# Designing a nanobody against ferrous iron transport protein A

The target is ferrous iron transport protein A from Clostridia.

Target sequence: MYDLWGVGVGLSARIKTHDNSPENAAMRRRLMDIGFTEGAEIECVLAAPGGGIKAYLVRGSVIALREGDARLIKTGEAYAK

Starting nanobody, numbered sequentially along the chain: QVQLQESGGGLVQAGGSLRLSCAASGSISRIDAMGWYRQAPGKEREFVATISESGRTYYADSVKGRFTISRDNAKNTVYLQMNSLKPEDTAVYYCAVLIRDRDFPSIGTWYWGQGTQVTVSS

Modelled complex:
Amino acid sequence: MYDLWGVGVGLSARIKTHDNSPENAAMRRRLMDIGFTEGAEIECVLAAPGGGIKAYLVRGSVIALREGDARLIKTGEAYAK
Amino acid sequence: QVQLQESGGGLVQAGGSLRLSCAASGSISRIDAMGWYRQAPGKEREFVATISESGRTYYADSVKGRFTISRDNAKNTVYLQMNSLKPEDTAVYYCAVLIRDRDFPSIGTWYWGQGTQVTVSS
Repeated sequence: MYDLWGVGVGLSARIKTHDNSPENAAMRRRLMDIGFTEGAEIECVLAAPGGGIKAYLVRGSVIALREGDARLIKTGEAYAK
Repeated sequence: QVQLQESGGGLVQAGGSLRLSCAASGSISRIDAMGWYRQAPGKEREFVATISESGRTYYADSVKGRFTISRDNAKNTVYLQMNSLKPEDTAVYYCAVLIRDRDFPSIGTWYWGQGTQVTVSS
């Protein structure tokens, strides 16, 4: 299973599902409200120079996520557009 | 709504200096990082420099030693001092700020300004 953290800068992936753990329910809801929804195409556009944070284009906004949060979002294989 | 206003761009000869400024206004109470990106015609936007809330700085290798980023937290303003400019530095320079989500501070949103043109002639 691939996840959003595995998407390199300049690459895209489609969201398949989210981590379903109860302790992540509030974060999952917030991410879905932002636009990380099943079937969405998400592009990674930036990685922080110090590591541990990547930014993704979602519904016209660029959203920064930490590694642990990005790994909650499960995707298909990354691809170049 | 977040508004970013860049200033300080212009035309300068190689070896010269420019100082860029960017003031953030609007819904800006949760600014984390501030920085600069640039885009030359026909190229992808590239990282130039960032400065964290605590003052920690990061630079692209191509500008290290020539550019200095700083910020004034009281004015929500970030600066880029560009010395020893080269024709390769010619680009539109975009101010960028990262604003933390109110409810989940590990999430952030990047905002960009409209950009200011820097042209370095040889």

All structures and outcomes here are a model's predictions, plausible but untested by experiment.

## 1. Leu98 to Trp

Claim: replacing the binder's CDR3 residue Leu98 with Trp improves on the starting design, our first incumbent. Agree or disagree?

Result: Disagree; predicted binding is far worse. Leu98 only grazes target Ala64, while Trp presses against Ala64 and Ile53. Despite the added contact, the large ring may be hard to accommodate.

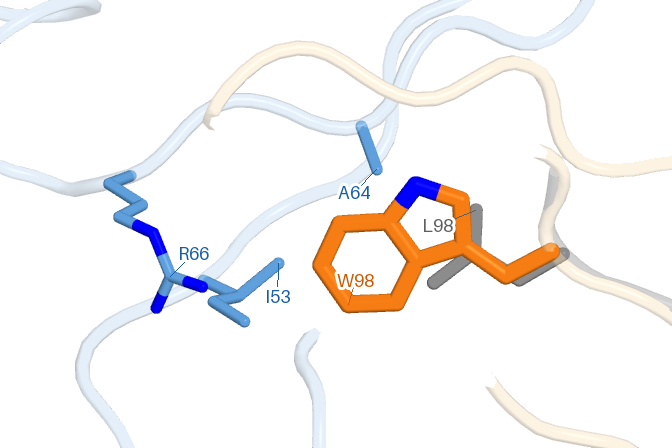
Leu98 to Trp near target Ile53, Ala64 and Arg66, with the old side chain gray, the new one orange and target residues blue. These views use one predicted model apiece and draw its polar contacts as dashes; the description keeps to bonds found in a majority of the models.

## 2. Phe104 to Glu

Does replacing Phe104 with Glu in CDR3 make a stronger or weaker binder?

Result: Much weaker, the model predicts. Phe104 lies against the target's helical residues Ala26, Met27 and Arg30, whereas Glu cannot be placed reliably. A negative charge might seem to suit Arg30, but this patch probably needs a broad nonpolar surface.

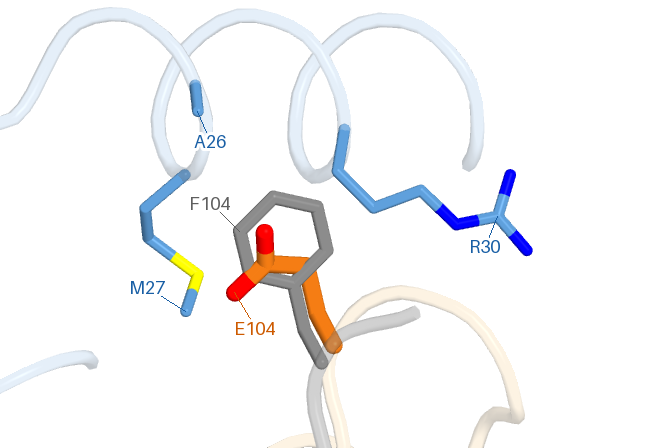
Phe104 to Glu beside target Ala26, Met27 and Arg30.

## 3. Trp110 to Tyr

Does replacing CDR3's Trp110 with Tyr sacrifice binding strength?

Result: No, predicted strength improves, and this variant becomes the incumbent. Tyr keeps Trp's contacts with target Leu46 and Val62, including the backbone hydrogen bond to Val62, and adds Ala55 and Ala64. The smaller ring seems to fit these nonpolar strands better. Elsewhere, binder Thr50 meets target Pro49, and binder Tyr37 leaves Leu46.

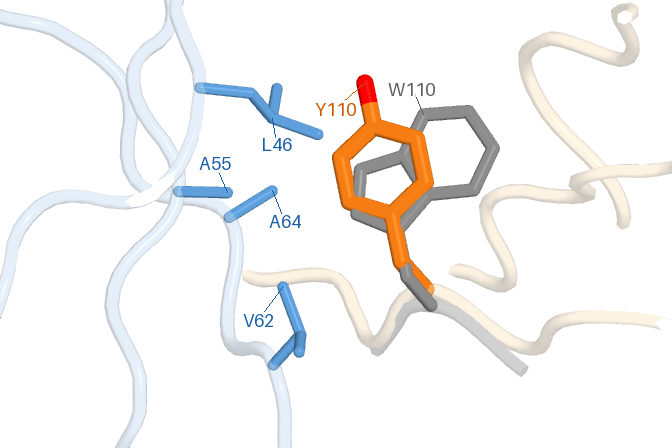
Trp110 to Tyr among target Leu46, Ala55, Val62 and Ala64.

## 4. Ser106 to Trp

True or false: relative to the incumbent, Ser106 to Trp in CDR3 would favor binding.

Result: False; it is predicted to disfavor binding. Ser106 rests against target Arg66 and hydrogen-bonds to Asp69. Trp keeps the Arg66 contact and reaches Met27, but loses that bond. Its bulk may suit this polar spot poorly.

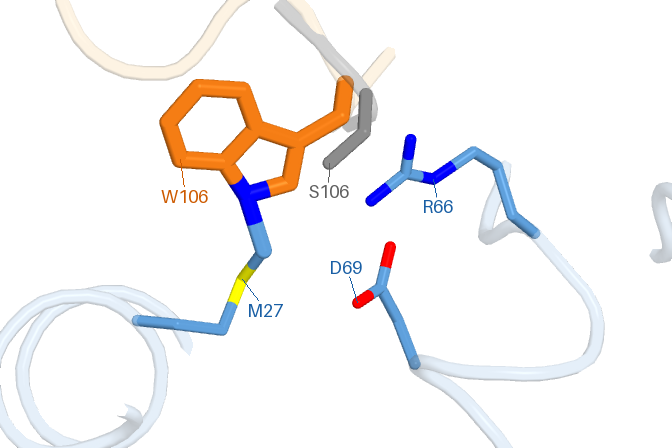
Ser106 to Trp near target Met27, Arg66 and Asp69.

## 5. Ser106 to Gly

Is binding lower or higher after the binder's Ser106 becomes Gly?

Result: Neither; the prediction is essentially unchanged. Gly also loses the bond to target Asp69, but makes a backbone hydrogen bond with Arg66. Binder Ile107 gains contact with target Arg30, while binder Thr109 loses Ile63. Small size may matter more here than the Asp69 bond.

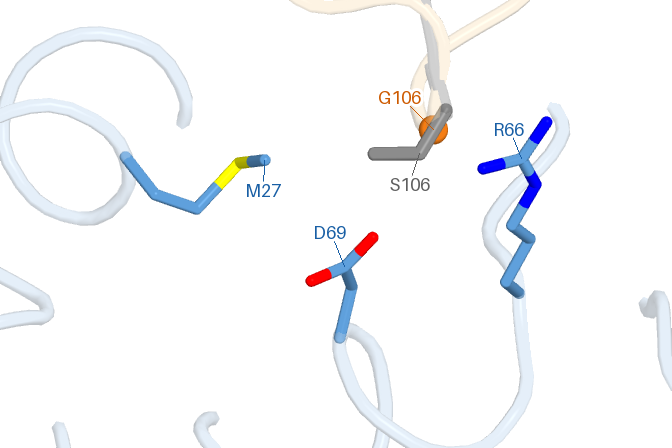
Ser106 to Gly near target Met27, Arg66 and Asp69.

## 6. Thr109 to Ser

I'm tempted to drop the CDR3 replacement Thr109 to Ser from the panel. Would I miss a better binder?

Result: No, drop it; predicted binding declines. Thr109 sits against Ile63 on a target strand. Ser, one methyl group smaller, only brushes Val62 and Ile63, suggesting a looser fit.

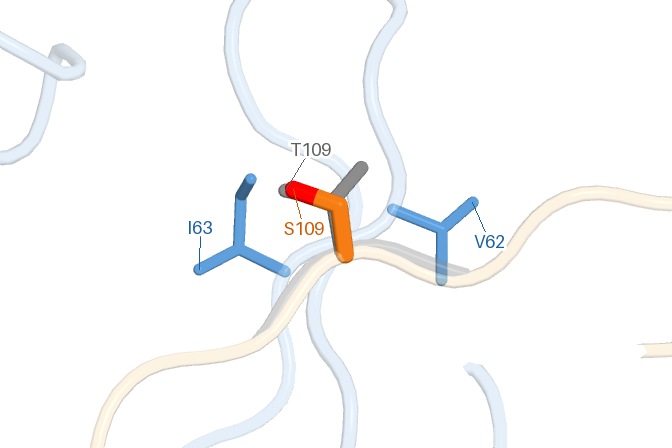
Thr109 to Ser beside target Val62 and Ile63.

## 7. Ile107 to Leu

Claim: Ile107 to Leu in CDR3 gives a better binder than the incumbent. Agree or disagree?

Result: Disagree; the two are predicted to be about equal. Ile107 nestles among target Met27, Leu31, Ile34 and Leu65, a hydrophobic pocket between helix and strand. Leu keeps all but Ile34, so matching size and character appears sufficient.

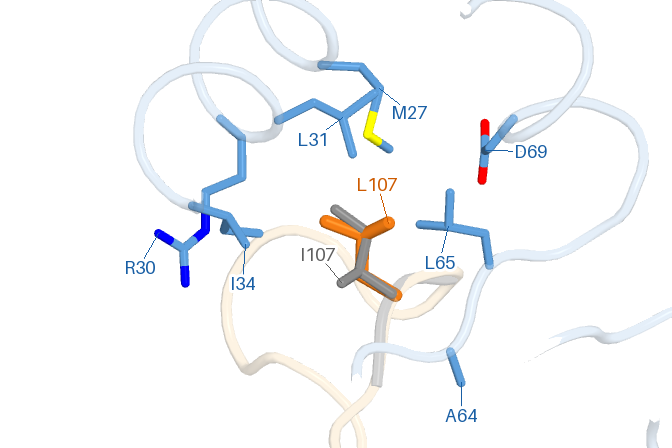
Ile107 to Leu amid target Met27, Arg30, Leu31, Ile34, Ala64, Leu65 and Asp69.

## 8. Ile107 to Trp

Is the Ile107 to Trp variant a stronger or weaker binder than the incumbent?

Result: Far weaker in the model. Trp retains target Met27, Ile34 and Leu65, loses Leu31, and reaches Arg30 and Ile63. Even a new salt bridge from binder Asp103 to Arg30 does not compensate. The ring is probably too large to seat well.

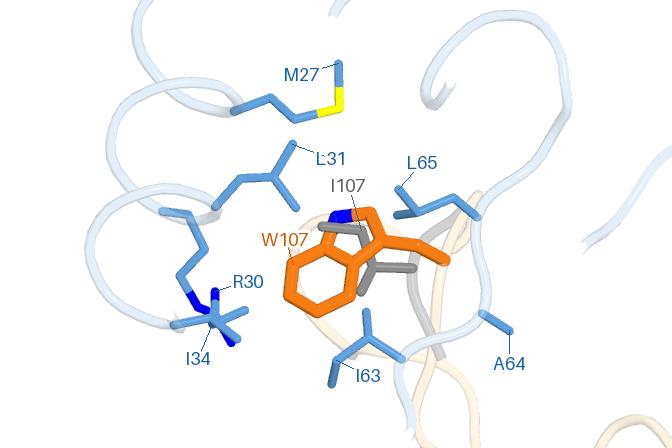
Ile107 to Trp amid target Met27, Arg30, Leu31, Ile34, Ile63, Ala64 and Leu65.

## 9. Tyr58 to Lys

Does replacing Tyr58 with Lys in CDR2 cost binding strength?

Result: Yes, predicted strength falls. Tyr58 covers Pro49 and Gly50 in a target loop. Lys touches only Pro49, and binder Thr50 loses its contact with that proline. A flat ring likely suits this loop better than a flexible, charged chain.

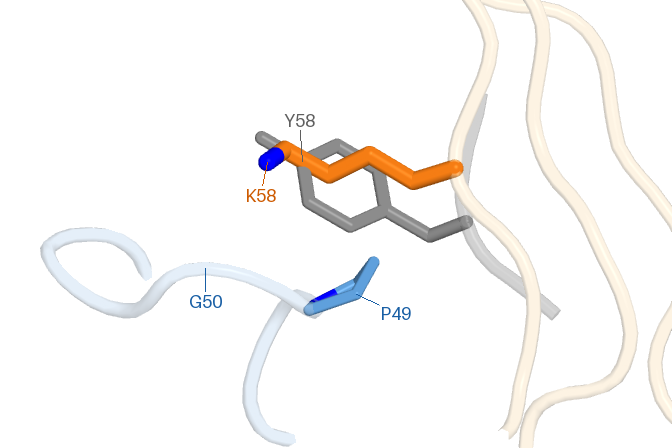
Tyr58 to Lys beside target Pro49 and Gly50.

## 10. Leu98 to Trp with Tyr110

True or false: now that the binder carries Tyr110, Leu98 to Trp would favor binding.

Result: False; the model strongly disfavors it. Both Leu and Trp contact target Ala64. Binder Tyr37 regains target Leu46, but binder Ile107 loses Leu31. A large loss in both backgrounds suggests limited room at position 98.

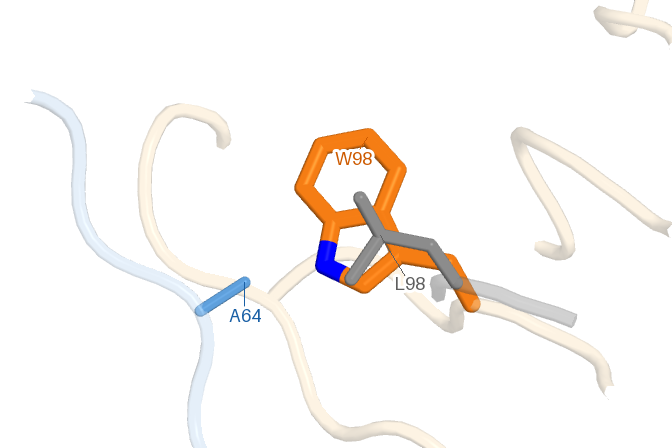
Leu98 to Trp beside target Ala64.

## 11. Thr109 to Asp

Is binding lower or higher with Asp replacing the binder's Thr109?

Result: Lower, by prediction. Asp trades Thr's contact with target Ile63 for glancing touches on Val62 and Ile63. Neither of these nonpolar neighbors offers its charge a partner.

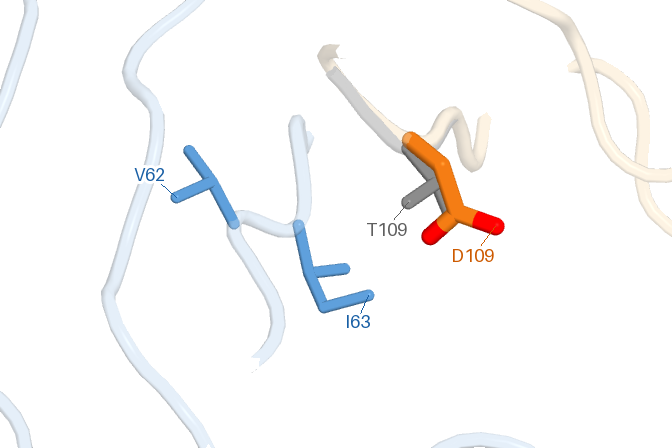
Thr109 to Asp beside target Val62 and Ile63.

## 12. Gly108 to Tyr

Would skipping Gly108 to Tyr in CDR3 mean missing a better binder?

Result: No, skip it; predicted binding drops sharply. Tyr keeps Gly's backbone hydrogen bond with target Ala64 and adds packing there. However, binder Thr50 and Tyr58 lose their contacts with target Pro49 and Gly50, respectively. A large side chain so close to the strand may push the binder out of position.

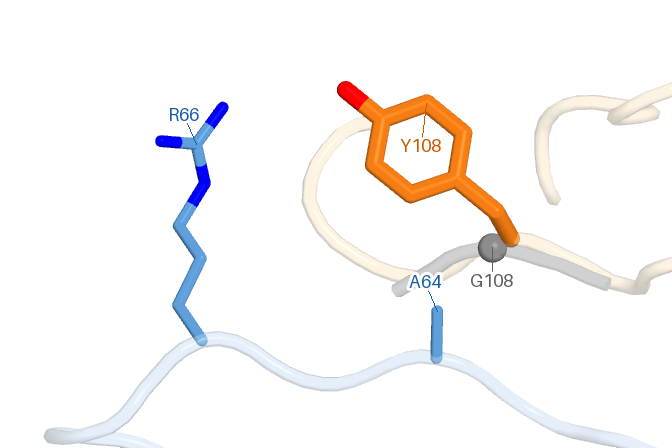
Gly108 to Tyr near target Ala64 and Arg66.

## 13. Thr50 to Ile

Claim: Thr50 to Ile in CDR2 beats the incumbent. Agree or disagree?

Result: Disagree; it is expected to bind worse. Both side chains rest on target Pro49, so the contacts leave the decline unexplained.

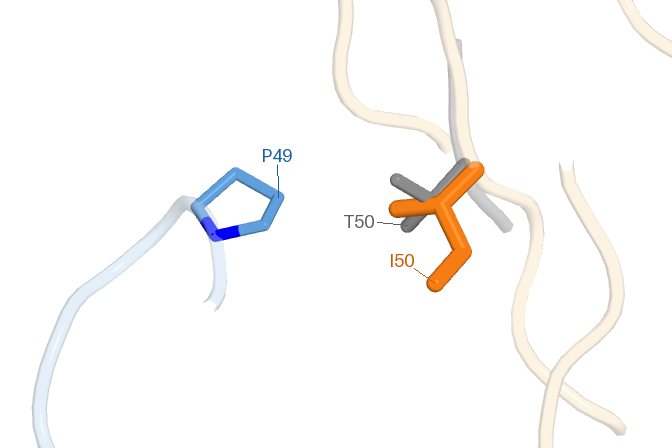
Thr50 to Ile beside target Pro49.

## 14. Tyr110 to Asn

Is the binder stronger or weaker with Asn replacing Tyr110?

Result: It is predicted to be much weaker. Asn still touches target Val62 and bonds to its backbone, but loses Leu46, Ala55 and Ala64. Although binder Tyr37 picks up Leu46, the small polar side chain probably leaves too much of this patch uncovered.

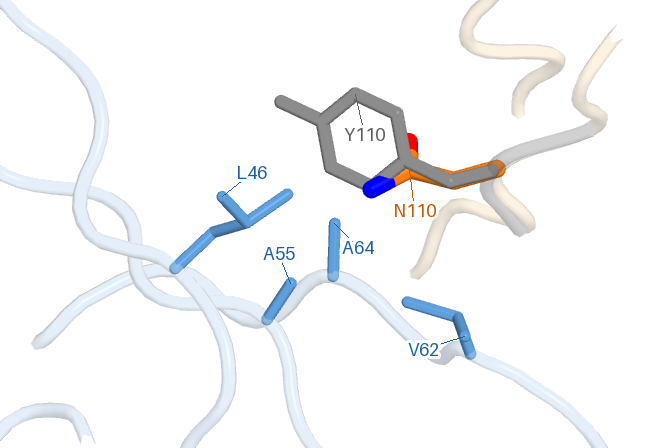
Tyr110 to Asn near target Leu46, Ala55, Val62 and Ala64.

## 15. Thr109 to Ile

Does changing the binder's Thr109 to Ile sacrifice binding strength?

Result: Yes, modelled strength declines. Ile contacts target Ile63 just as Thr does, so the contacts give no explanation. Thr's particular combination of compact branching and a hydroxyl group may matter.

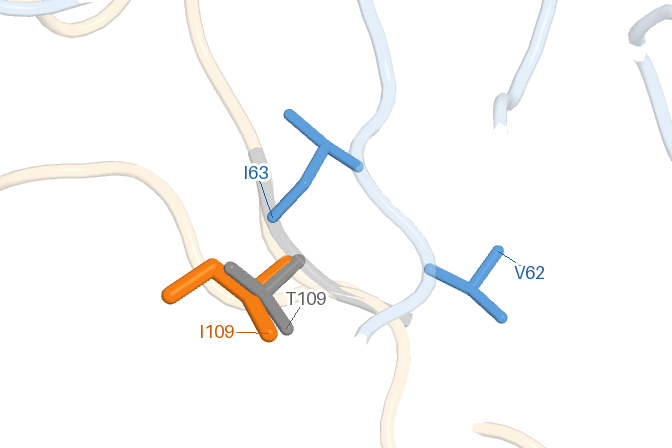
Thr109 to Ile beside target Val62 and Ile63.

## 16. Leu98 to Ile

True or false: Leu98 to Ile in the binder would favor binding.

Result: False; predicted binding is about the same. Ile gives up Leu's contact with target Ala64 and makes no lasting one of its own. As with Trp, binder Tyr37 gains Leu46 and Ile107 loses Leu31, so those shifts alone cannot explain Trp's penalty. Bulk is the likelier cause.

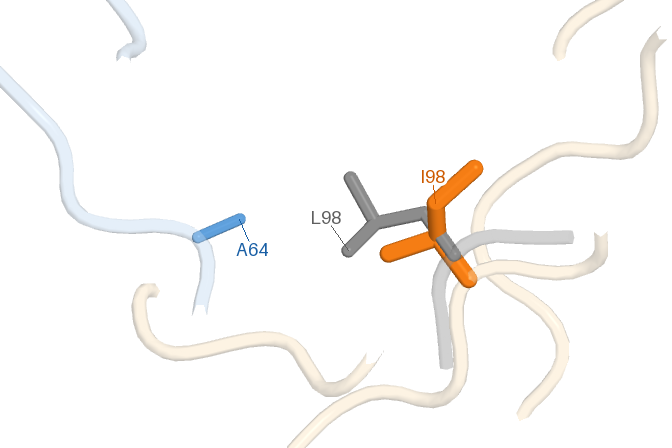
Leu98 to Ile near target Ala64.

## 17. Thr109 to Gly

Is binding lower or higher after the binder's Thr109 becomes Gly?

Result: Far lower in the prediction. Gly loses target Ile63 and merely skims Val62, while binder Thr50 leaves Pro49. Removing the side chain may also loosen CDR3 between the backbone hydrogen bonds at positions 108 and 110.

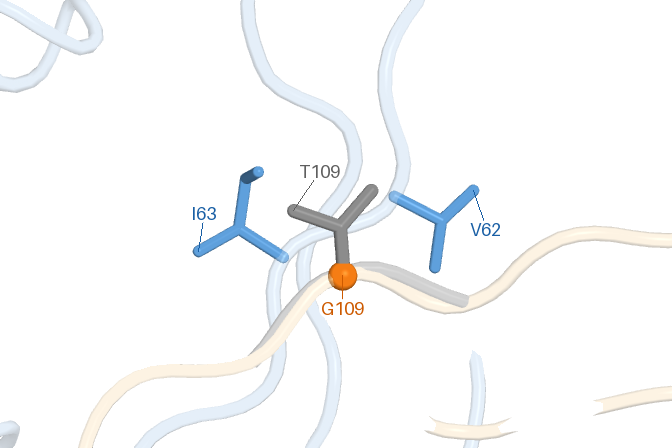
Thr109 to Gly beside target Val62 and Ile63.

## 18. Tyr110 to Thr

Suppose I drop the binder replacement Tyr110 to Thr. Would I miss an improvement?

Result: No; predicted binding is far worse. Like Asn, Thr keeps only target Val62 and its backbone bond. Binder Tyr37 gains Leu46, and Thr50 loses Pro49. The backbone bond apparently cannot make up for the missing ring.

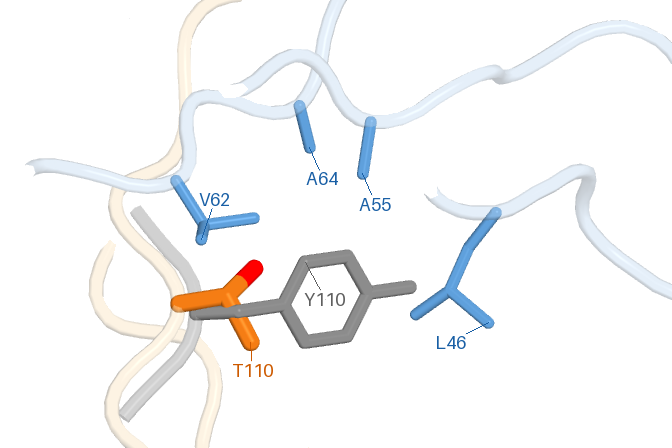
Tyr110 to Thr near target Leu46, Ala55, Val62 and Ala64.

## 19. Asp101 to Glu

Claim: Asp101 to Glu in CDR3 improves on the incumbent. Agree or disagree?

Result: Agree; it is predicted to bind better and becomes the incumbent. Both residues form a salt bridge with target Arg30. Glu's extra methylene may allow a more comfortable geometry, though the contacts show no difference.

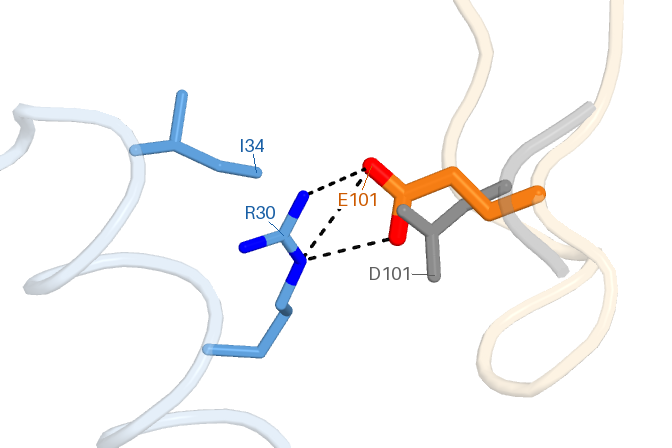
Asp101 to Glu near target Arg30 and Ile34.

## What this target wants

The best design carries Trp110 to Tyr and Asp101 to Glu. It is predicted to bind better than the start, with a confidently modelled interface.

Final sequence: QVQLQESGGGLVQAGGSLRLSCAASGSISRIDAMGWYRQAPGKEREFVATISESGRTYYADSVKGRFTISRDNAKNTVYLQMNSLKPEDTAVYYCAVLIRERDFPSIGTYYWGQGTQVTVSS

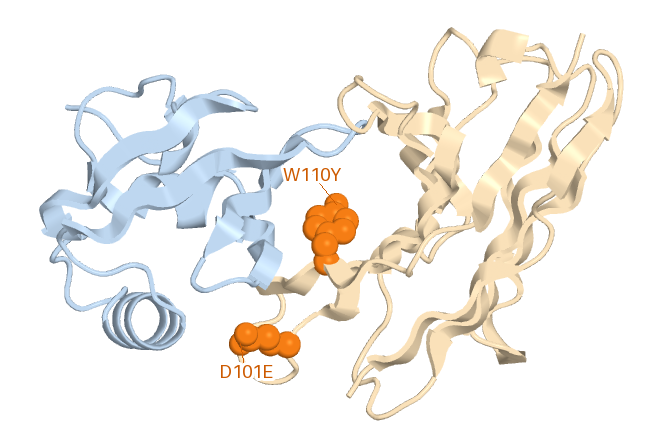
The final complex, with the target pale blue, the binder pale orange and side chains that differ from the start as orange spheres.

CDR3 carries most of the interface. Along the target's strands, the predictions favor Gly108 and Tyr110, whose backbones bond to target Ala64 and Val62, with Thr109 between them against Ile63. Tyr outperforms both the larger Trp and small polar residues at 110, and Thr beats every alternative tried at 109.

On the helical side, they favor Glu101 opposite target Arg30, Phe104 against Ala26, Met27 and Arg30, and Ile or Leu at 107 in the hydrophobic pocket. Binder position 106 does best small, as Ser or Gly, and 98 accepts Leu or Ile. In CDR2, Thr50 and Tyr58 are preferred against target Pro49. The framework's Phe47 and Trp112 touch target Pro49 and Leu46 but were not varied.

The predictions argue against bulky aromatics at binder positions 98, 106, 107 and 108, against losing the rings at 58, 104 and 110, and against charge facing nonpolar patches. They reward a close fit more than additional contacts.